Designing a minibinder against an orchid aspartic protease

The site on ASPARTIC PROTEASE IN GUARD CELL 1, from Dendrobium catenatum, poses a mixed chemical problem. A binder must cover exposed aromatic and aliphatic side chains while finding partners for the backbone groups and charges among them, which lose water on burial.

Target sequence, possibly a single domain of the protein: MLTKLEMPSYYFLNLIDISIGGERLGLPPTIFSGPGTMLDSGTAFSHLPPSAYSTLRNIFRNYMRNYTMAPPMFNLDTCYDISNYPMVLVPEVSLIYDGKVTTKLDSTGILFVFNKSRACFPFTQNKDDSEVVIIGSMQHLTFSVVYDVGNSQIGFGANGCS

Starting 73-residue minibinder: DPEIPIEPNPYGNRAAILYVDARGRRYPVILVVADGDLWVFIHLPGEIVVERLRGRTRITVRELAEVVERVLQ

Computed backbone of the complex, before any changes:
């Protein structure tokens, strides 16, 4: 019996589109499907074709226009200091794969809080449109532990979001 | 009432990432200790609720459940 169940998850689906705020990006379908897709648990952030990234990031920044921007972090160019807001609205983002599979991202895959002064859009761009699309762990893995607070059960999904 | 471990992370802060199940739904919660305060980021559909617990650096499971339940009202 094989214990390498994580390996099969890397090979099954290709990204064909993204929606943000309920609207698809409106790009040619080959932007995503042409280079192919890799779901990579060893990479925290998703890497998109440059034109798709620019379109998505600009729409996201418009949704977030009323929040205070913060300096970039790692290779993420879109970060905010949300410590002065009691609530931050984030647009819904969904990843659309071939075979009509759609995944609605948790808000941690849309705006990830690294610290009180740095919450970032966890997407970045490839160098060019020929590089494989990478779906990072923040967009396809759930954190590992679920606890029902109402039943006084406890546990922690401690993974380093890498 | 166990305390939630909040450990140093590679980003220079003490933080914890967990799921909280409440009212039949699972909510991502990020805890950050910064400047002598505990910050609680509760991820709801379409929004992040930002709670600042001034003067706190530790929190128990029951206390976190109370914060989340208050936010879900």
């Amino acid at each position: 019996m094989l214990t390498k169940l994580e390996m099969p998850s890397y090979y099954f689906l290709n990204l064909i589109d993204i929606s943000i705020g309920g609207e698809r990006l409106g790009l040619p379908p080959t932007i995503f499907s042409g280079p192919g897709t890799m779901l990579d648990s060893g990479t925290a952030f998703s890497h998109l074709p440059p034109s798709a990234y620019s379109t998505l990031r600009n729409i996201f920044r418009n949704y977030m226009r009323n929040y205070t921007m913060a300096p970039p972090m790692f290779n993420l160019d879109t970060c905010y200091d949300i410590s002065n807001y009691p609530m931050v609205l984030v647009p819904e983002v969904s990843l659309i794969y071939d075979g009509k599979v759609t995944t609605k991202l948790d808000s941690t895959g849309i705006l990830f809080v690294f610290n009180k002064s740095r919450a970032c859009f966890p997407f970045t761009q490839n160098k060019d449109d020929s590089e494989v699309v990478i779906i990072g762990s923040m967009q396809h893995l759930t954190f590992s532990v679920v606890y029902d607070v109402g039943n006084s059960q406890i546990g922690f999904g401690a993974n380093g979001c890498s | 009432d166990p305390e939630i471990p909040i450990e140093p992370n590679p980003y220079g802060n003490r933080a914890a990432i967990l799921y909280v199940d409440a009212r039949g739904r699972r909510y991502p919660v990020i805890l950050v200790v910064a400047d002598g305060d505990l910050w609680v980021f509760i991820h709801l559909p379409g929004e992040i609720v930002v709670e600042r617990l001034r003067g706190r650096t530790r929190i128990t499971v029951r206390e976190l459940a109370e914060v989340v339940e208050r936010v879900l009202q």

All structures and outcomes here are computed predictions, plausible but untested by experiment. Each step is compared with the parent, the best design so far, and its substitutions are carried forward only where stated. Substituted positions always belong to the binder.

1. The first step changes N to D at position 9 and P to E at position 10, neither of which steadily touches the target. The variant is predicted to bind more weakly. It has no reliable pose; added negative charge or the loss of proline's rigidity could be responsible.

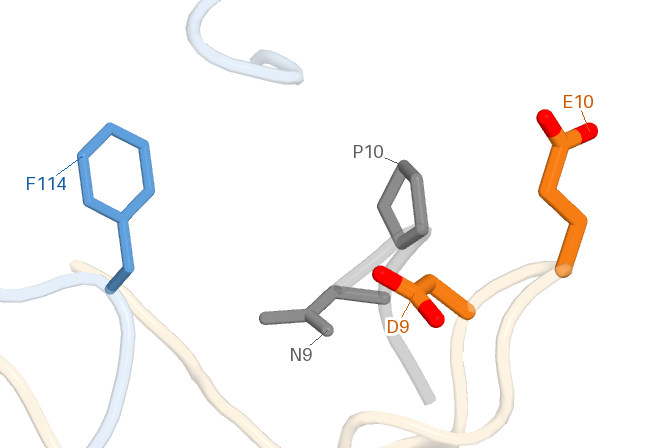
N to D at position 9 and P to E at position 10 near target F114, overlaid on the parent's pose, with old side chains gray, new ones orange and target residues blue. The close-ups each come from a single predicted structure, whose polar contacts are dashed; a bond that most other predictions lack is treated as absent in the text.

2. N to D at position 9 now accompanies H to F at position 43, where histidine rests against target S107 and T108. The pair is predicted to be strongly deleterious. No dependable pose emerges, and the two effects cannot be separated.

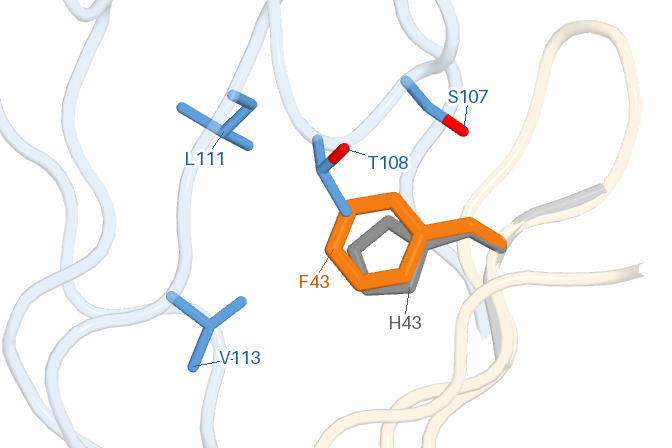
H to F at position 43, overlaid on the parent's pose, with target S107 and T108.

3. Next come D to F at position 21 and R to Q at position 26. Binder D21 pairs its backbone with target Y147 and V149 and touches D148, while binder R26 meets target V146. Predicted binding is much weaker. The pose is uncertain, but either substitution might disturb pairing along this target segment.

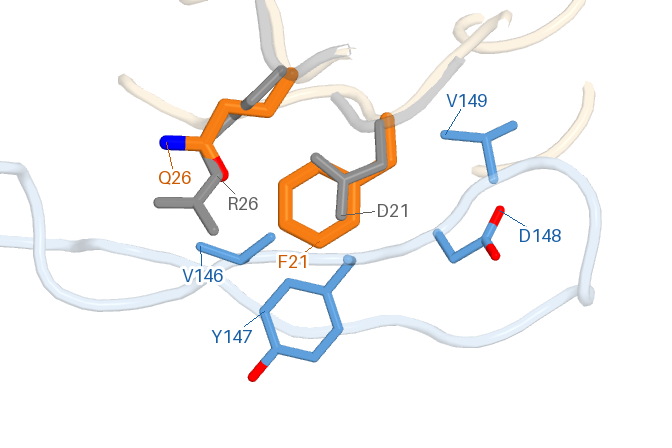
D to F at position 21 and R to Q at position 26, overlaid on the parent's pose, with target V146 to V149.

4. V to F at position 20 enlarges a strand residue lying against target V149. The substitution is predicted to be deleterious. The binder cannot be placed reliably; perhaps the ring needs more room than valine leaves.

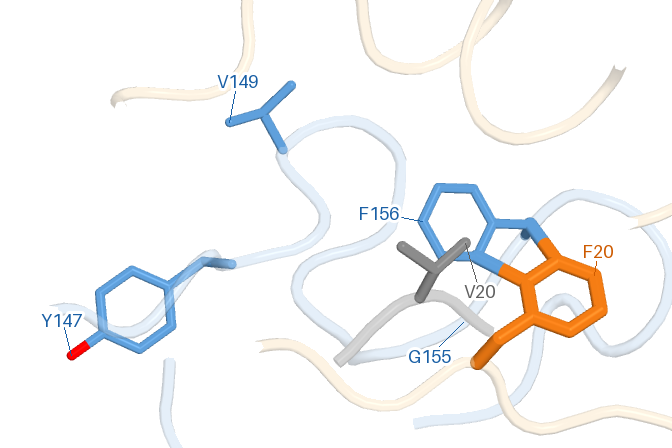
V to F at position 20, with target Y147 and V149.

5. H to D at position 43 puts an acid where histidine meets target S107 and T108. This variant is predicted to bind far more weakly. Its pose is unresolved, though stripping water from a carboxylate is plausibly costly here.

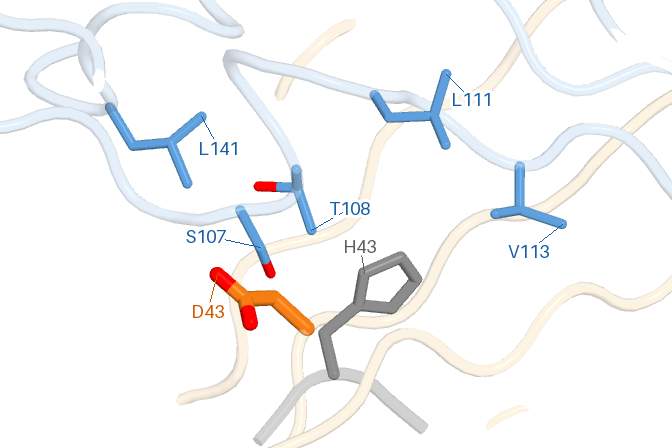
H to D at position 43, with target S107, T108 and L111.

6. R to W at position 26 replaces the flexible, charged neighbor of target V146 with a rigid aromatic. A large loss of affinity is predicted. With no trustworthy pose, either added bulk or lost charge could be the cause.

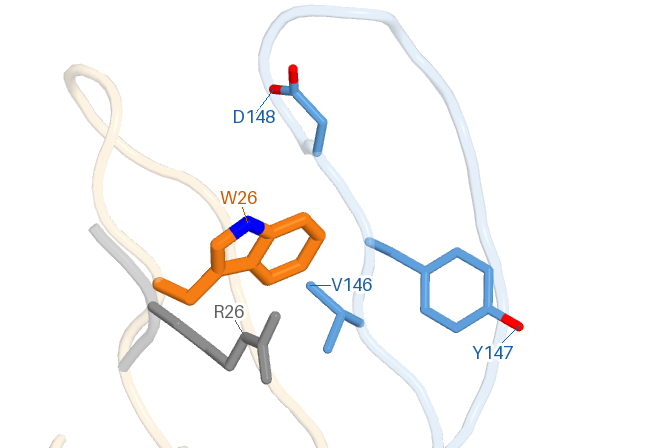
R to W at position 26, overlaid on the parent's pose, with target V146 to D148.

7. This step combines Y to F at position 11, in a loop against target F74 and F114, with H to F at position 43, beside target S107 and T108. The variant is predicted to bind much more tightly and becomes the parent. Both positions keep their partners, with F11 adding target M73 and F43 adding target V113. Elsewhere, binder L18 gains target Y147, and binder V61 leaves target I154. Less polar rings probably suit these largely hydrophobic patches, which suggests that F43's context mattered in step 2.

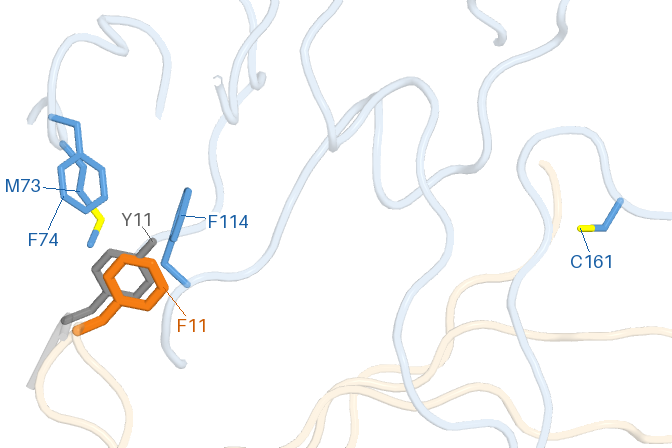
Y to F at position 11, with target M73, F74 and F114.

8. D to S at position 21 is paired with I to F at position 48. Binder D21 bonds to the backbone of target Y147 and V149, near the like-charged D148; binder I48 bonds to the backbone of target V88 and touches L111. Binding is predicted to weaken sharply. No pose is convincing, and any relief of charge repulsion is apparently outweighed.

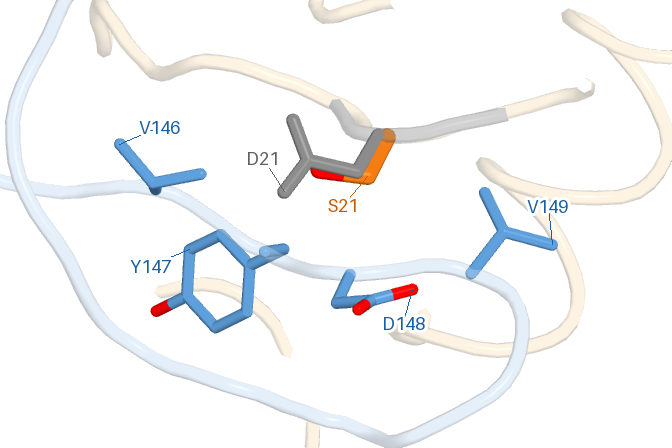
D to S at position 21, overlaid on the parent's pose, with target Y147 to V149.

9. F to H at position 41 alters a strand residue nestled against target I82, V113 and K116. The change is predicted to be highly deleterious. Although the pose is uncertain, a smaller, polar ring probably covers this hydrocarbon surface poorly.

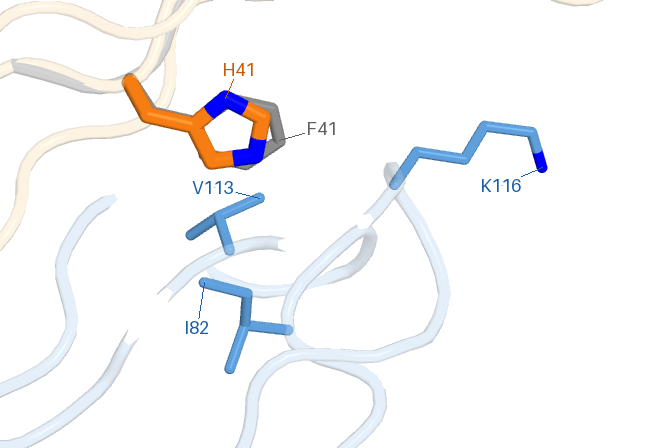
F to H at position 41, overlaid on the parent's pose, with target I82, V113 and K116.

10. F to H at position 43 restores the original residue where phenylalanine meets target S107, T108 and V113. Much weaker binding is predicted. Histidine keeps the first two partners but loses V113, while binder L18 and V20 lose target Y147 and V149, respectively. This reversal isolates the value of F43, probably its nonpolar contact with V113.

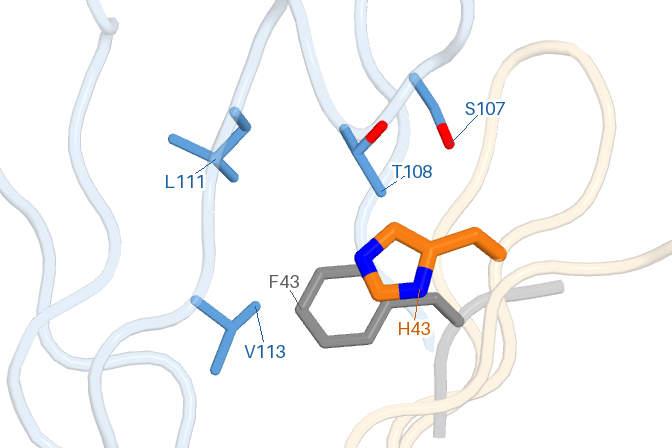
F to H at position 43, with target S107, T108 and V113.

11. Two strand neighbors change, E to I at position 47 and I to G at position 48. The glutamate touches target M87 and L89; the isoleucine pairs with target V88 and contacts L111. Predicted affinity falls steeply. No settled pose results; glycine may loosen the strand, but its effect is not isolated.

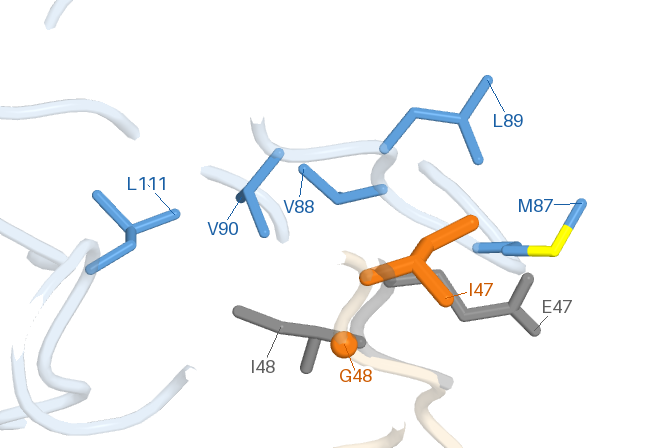
E to I at position 47 and I to G at position 48, overlaid on the parent's pose, with target M87 to V90 and L111.

12. L to R at position 18 introduces a charge where leucine lies against target Y147. The substitution is predicted to be beneficial and is carried forward. Arginine finds no steady partner, the pose shifts, and binder Y19 loses its contact with target V146 and its backbone bonds to target V145 and Y147. These contacts do not explain the gain.

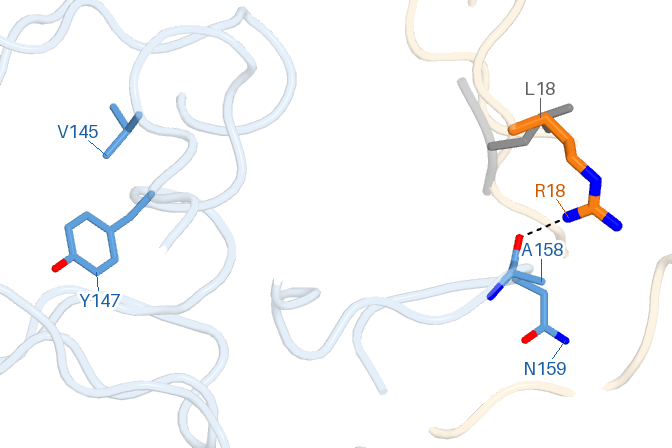
L to R at position 18, with target V145 and Y147.

13. P to E at position 10, a loop site without steady contacts, comes with I to L at position 30, which touches target F112. Predicted to bind more tightly, this variant becomes the parent. E10 meets target N151 and hydrogen-bonds to the backbone of target S152, while L30 lies against target V113 and Y147. Binder Y19 gains a bond to target F143's backbone, and binder E47 leaves target M87. Either substitution could account for the improvement.

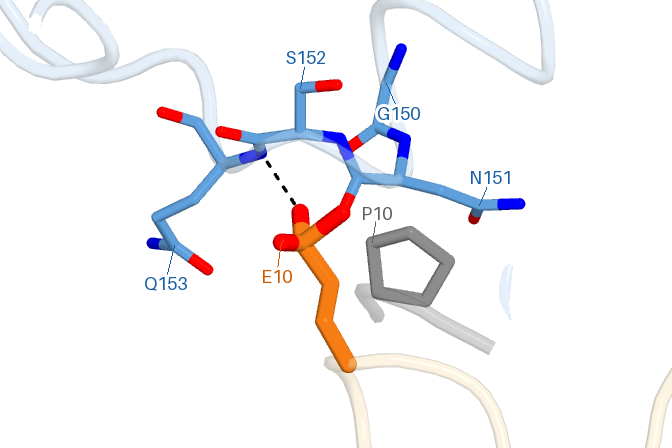
P to E at position 10, with the old binder overlaid on the new pose, beside target N151 and S152.

14. A to Q at position 34, beside target K116, joins F to N at position 43, whose ring now touches target S107, T108, V113 and F143. Together they are predicted to be severely deleterious. The pose is unresolved. Harm from losing the ring would agree with step 10, though glutamine may contribute.

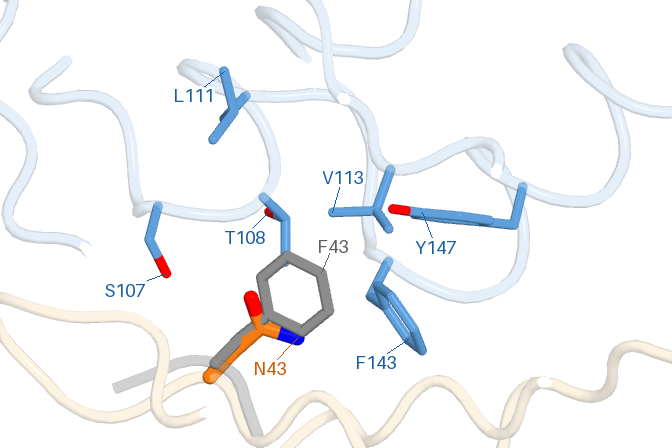
F to N at position 43, overlaid on the parent's pose, with target T108, V113 and F143.

15. Here the substitutions are I to L at position 17, against target F143 and Y147, and D to K at position 35, which forms a salt bridge with target K116. The design is predicted to bind much more weakly. It lacks a reliable pose. Repulsion between lysines is a reasonable suspect, but leucine's different branching may also matter.

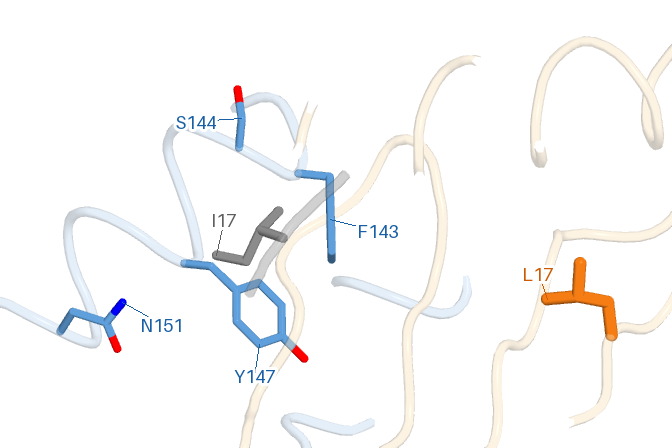
I to L at position 17, overlaid on the parent's pose, with target F143 and Y147.

16. V to L at position 32 lengthens a residue grazing target N115, and E to A at position 47 shortens one touching target L89. The combination is predicted to be neutral, so the parent stays. L32 settles against N115, while A47 touches target M87 and L89 and bonds through its backbone to target S107. Binder V49 also reaches M87, but binder N13 loses its bond to target F114, possibly offsetting the gains.

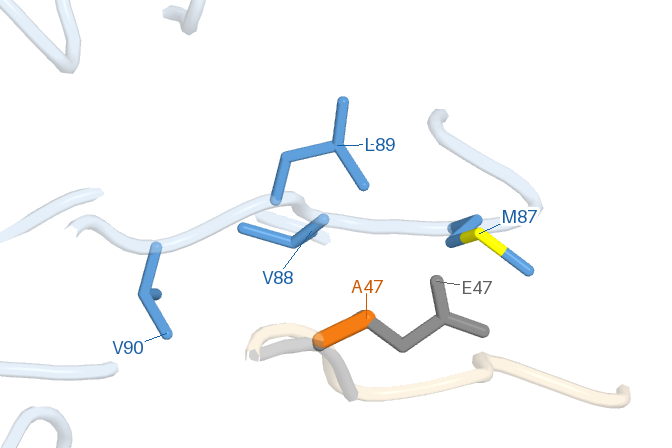
E to A at position 47, with target M87 and L89.

17. Y to F at position 19 accompanies G to R at position 46. The tyrosine touches target F143 and S144 and hydrogen-bonds to their backbones; the loop glycine pairs with target V90. Weaker binding is predicted. R46 keeps that pairing, but the pose shifts, F19 moves to target V149, and binder I17 leaves F143 amid other rearrangements. The missing hydroxyl may have anchored the pose, although neither substitution is tested alone.

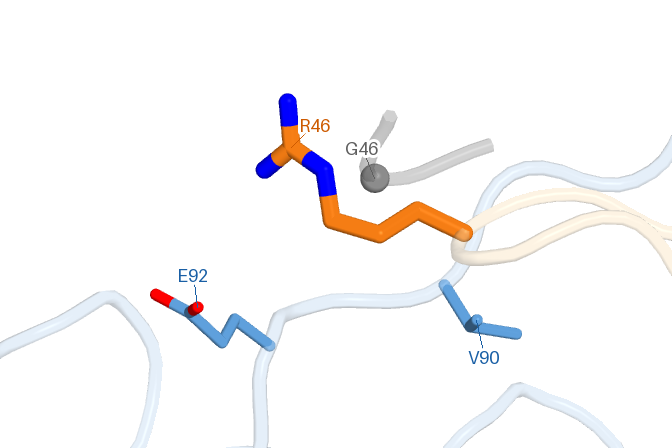
G to R at position 46, with target V90 and E92.

18. E to Q at position 10 removes the charge from the residue meeting target N151 and S152. Predicted binding is essentially unchanged, and the parent is retained. Glutamine makes no steady contact, so the gain in step 13 may owe more to L30, or to removing proline, than to glutamate's contacts.

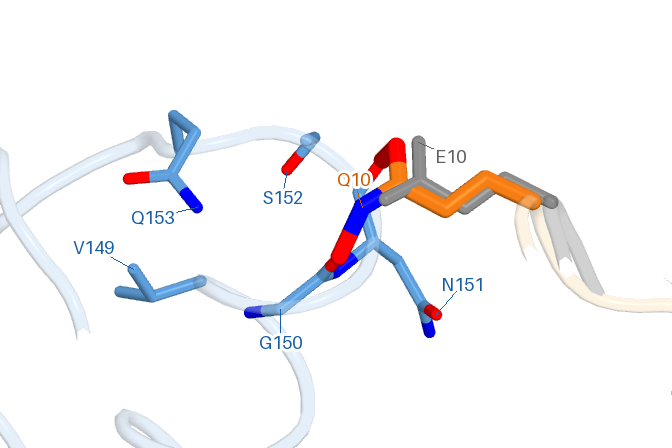
E to Q at position 10, with target N151 and S152.

The best design overall comes from step 13. It carries E10, F11, R18, L30 and F43, and is predicted to bind far more tightly than the starting design.

Final sequence: DPEIPIEPNEFGNRAAIRYVDARGRRYPVLLVVADGDLWVFIFLPGEIVVERLRGRTRITVRELAEVVERVLQ

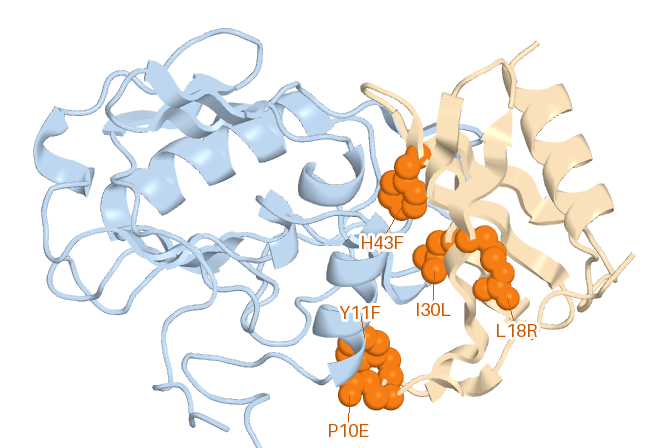
The final complex, with the target pale blue, the binder pale orange and side chains that differ from the start as orange spheres.

The predictions favor a hydrophobic center over target V113. The clearest evidence is for phenylalanine at binder positions 41 and 43, where histidine is much poorer. Binder F11, I17 and L30 extend the nonpolar cover across target F74, F114, F143 and Y147, though their individual contributions are not isolated. Arginine is favored over leucine at position 18, for reasons the contacts leave open.

Around that center, the favored design uses well-placed polar groups. Binder Y19 bonds to the backbone of target F143 and S144, binder D35 pairs with target K116, and the backbone at binder positions 46, 48 and 50 pairs with target V90, V88 and P86. Position 10 tolerates glutamine, and positions 32 and 47 accept leucine and alanine together. The predictions argue against polar residues in the center and bulky aromatics at positions 20 and 26, and, less certainly, against glycine at 48 or a positive charge facing target K116.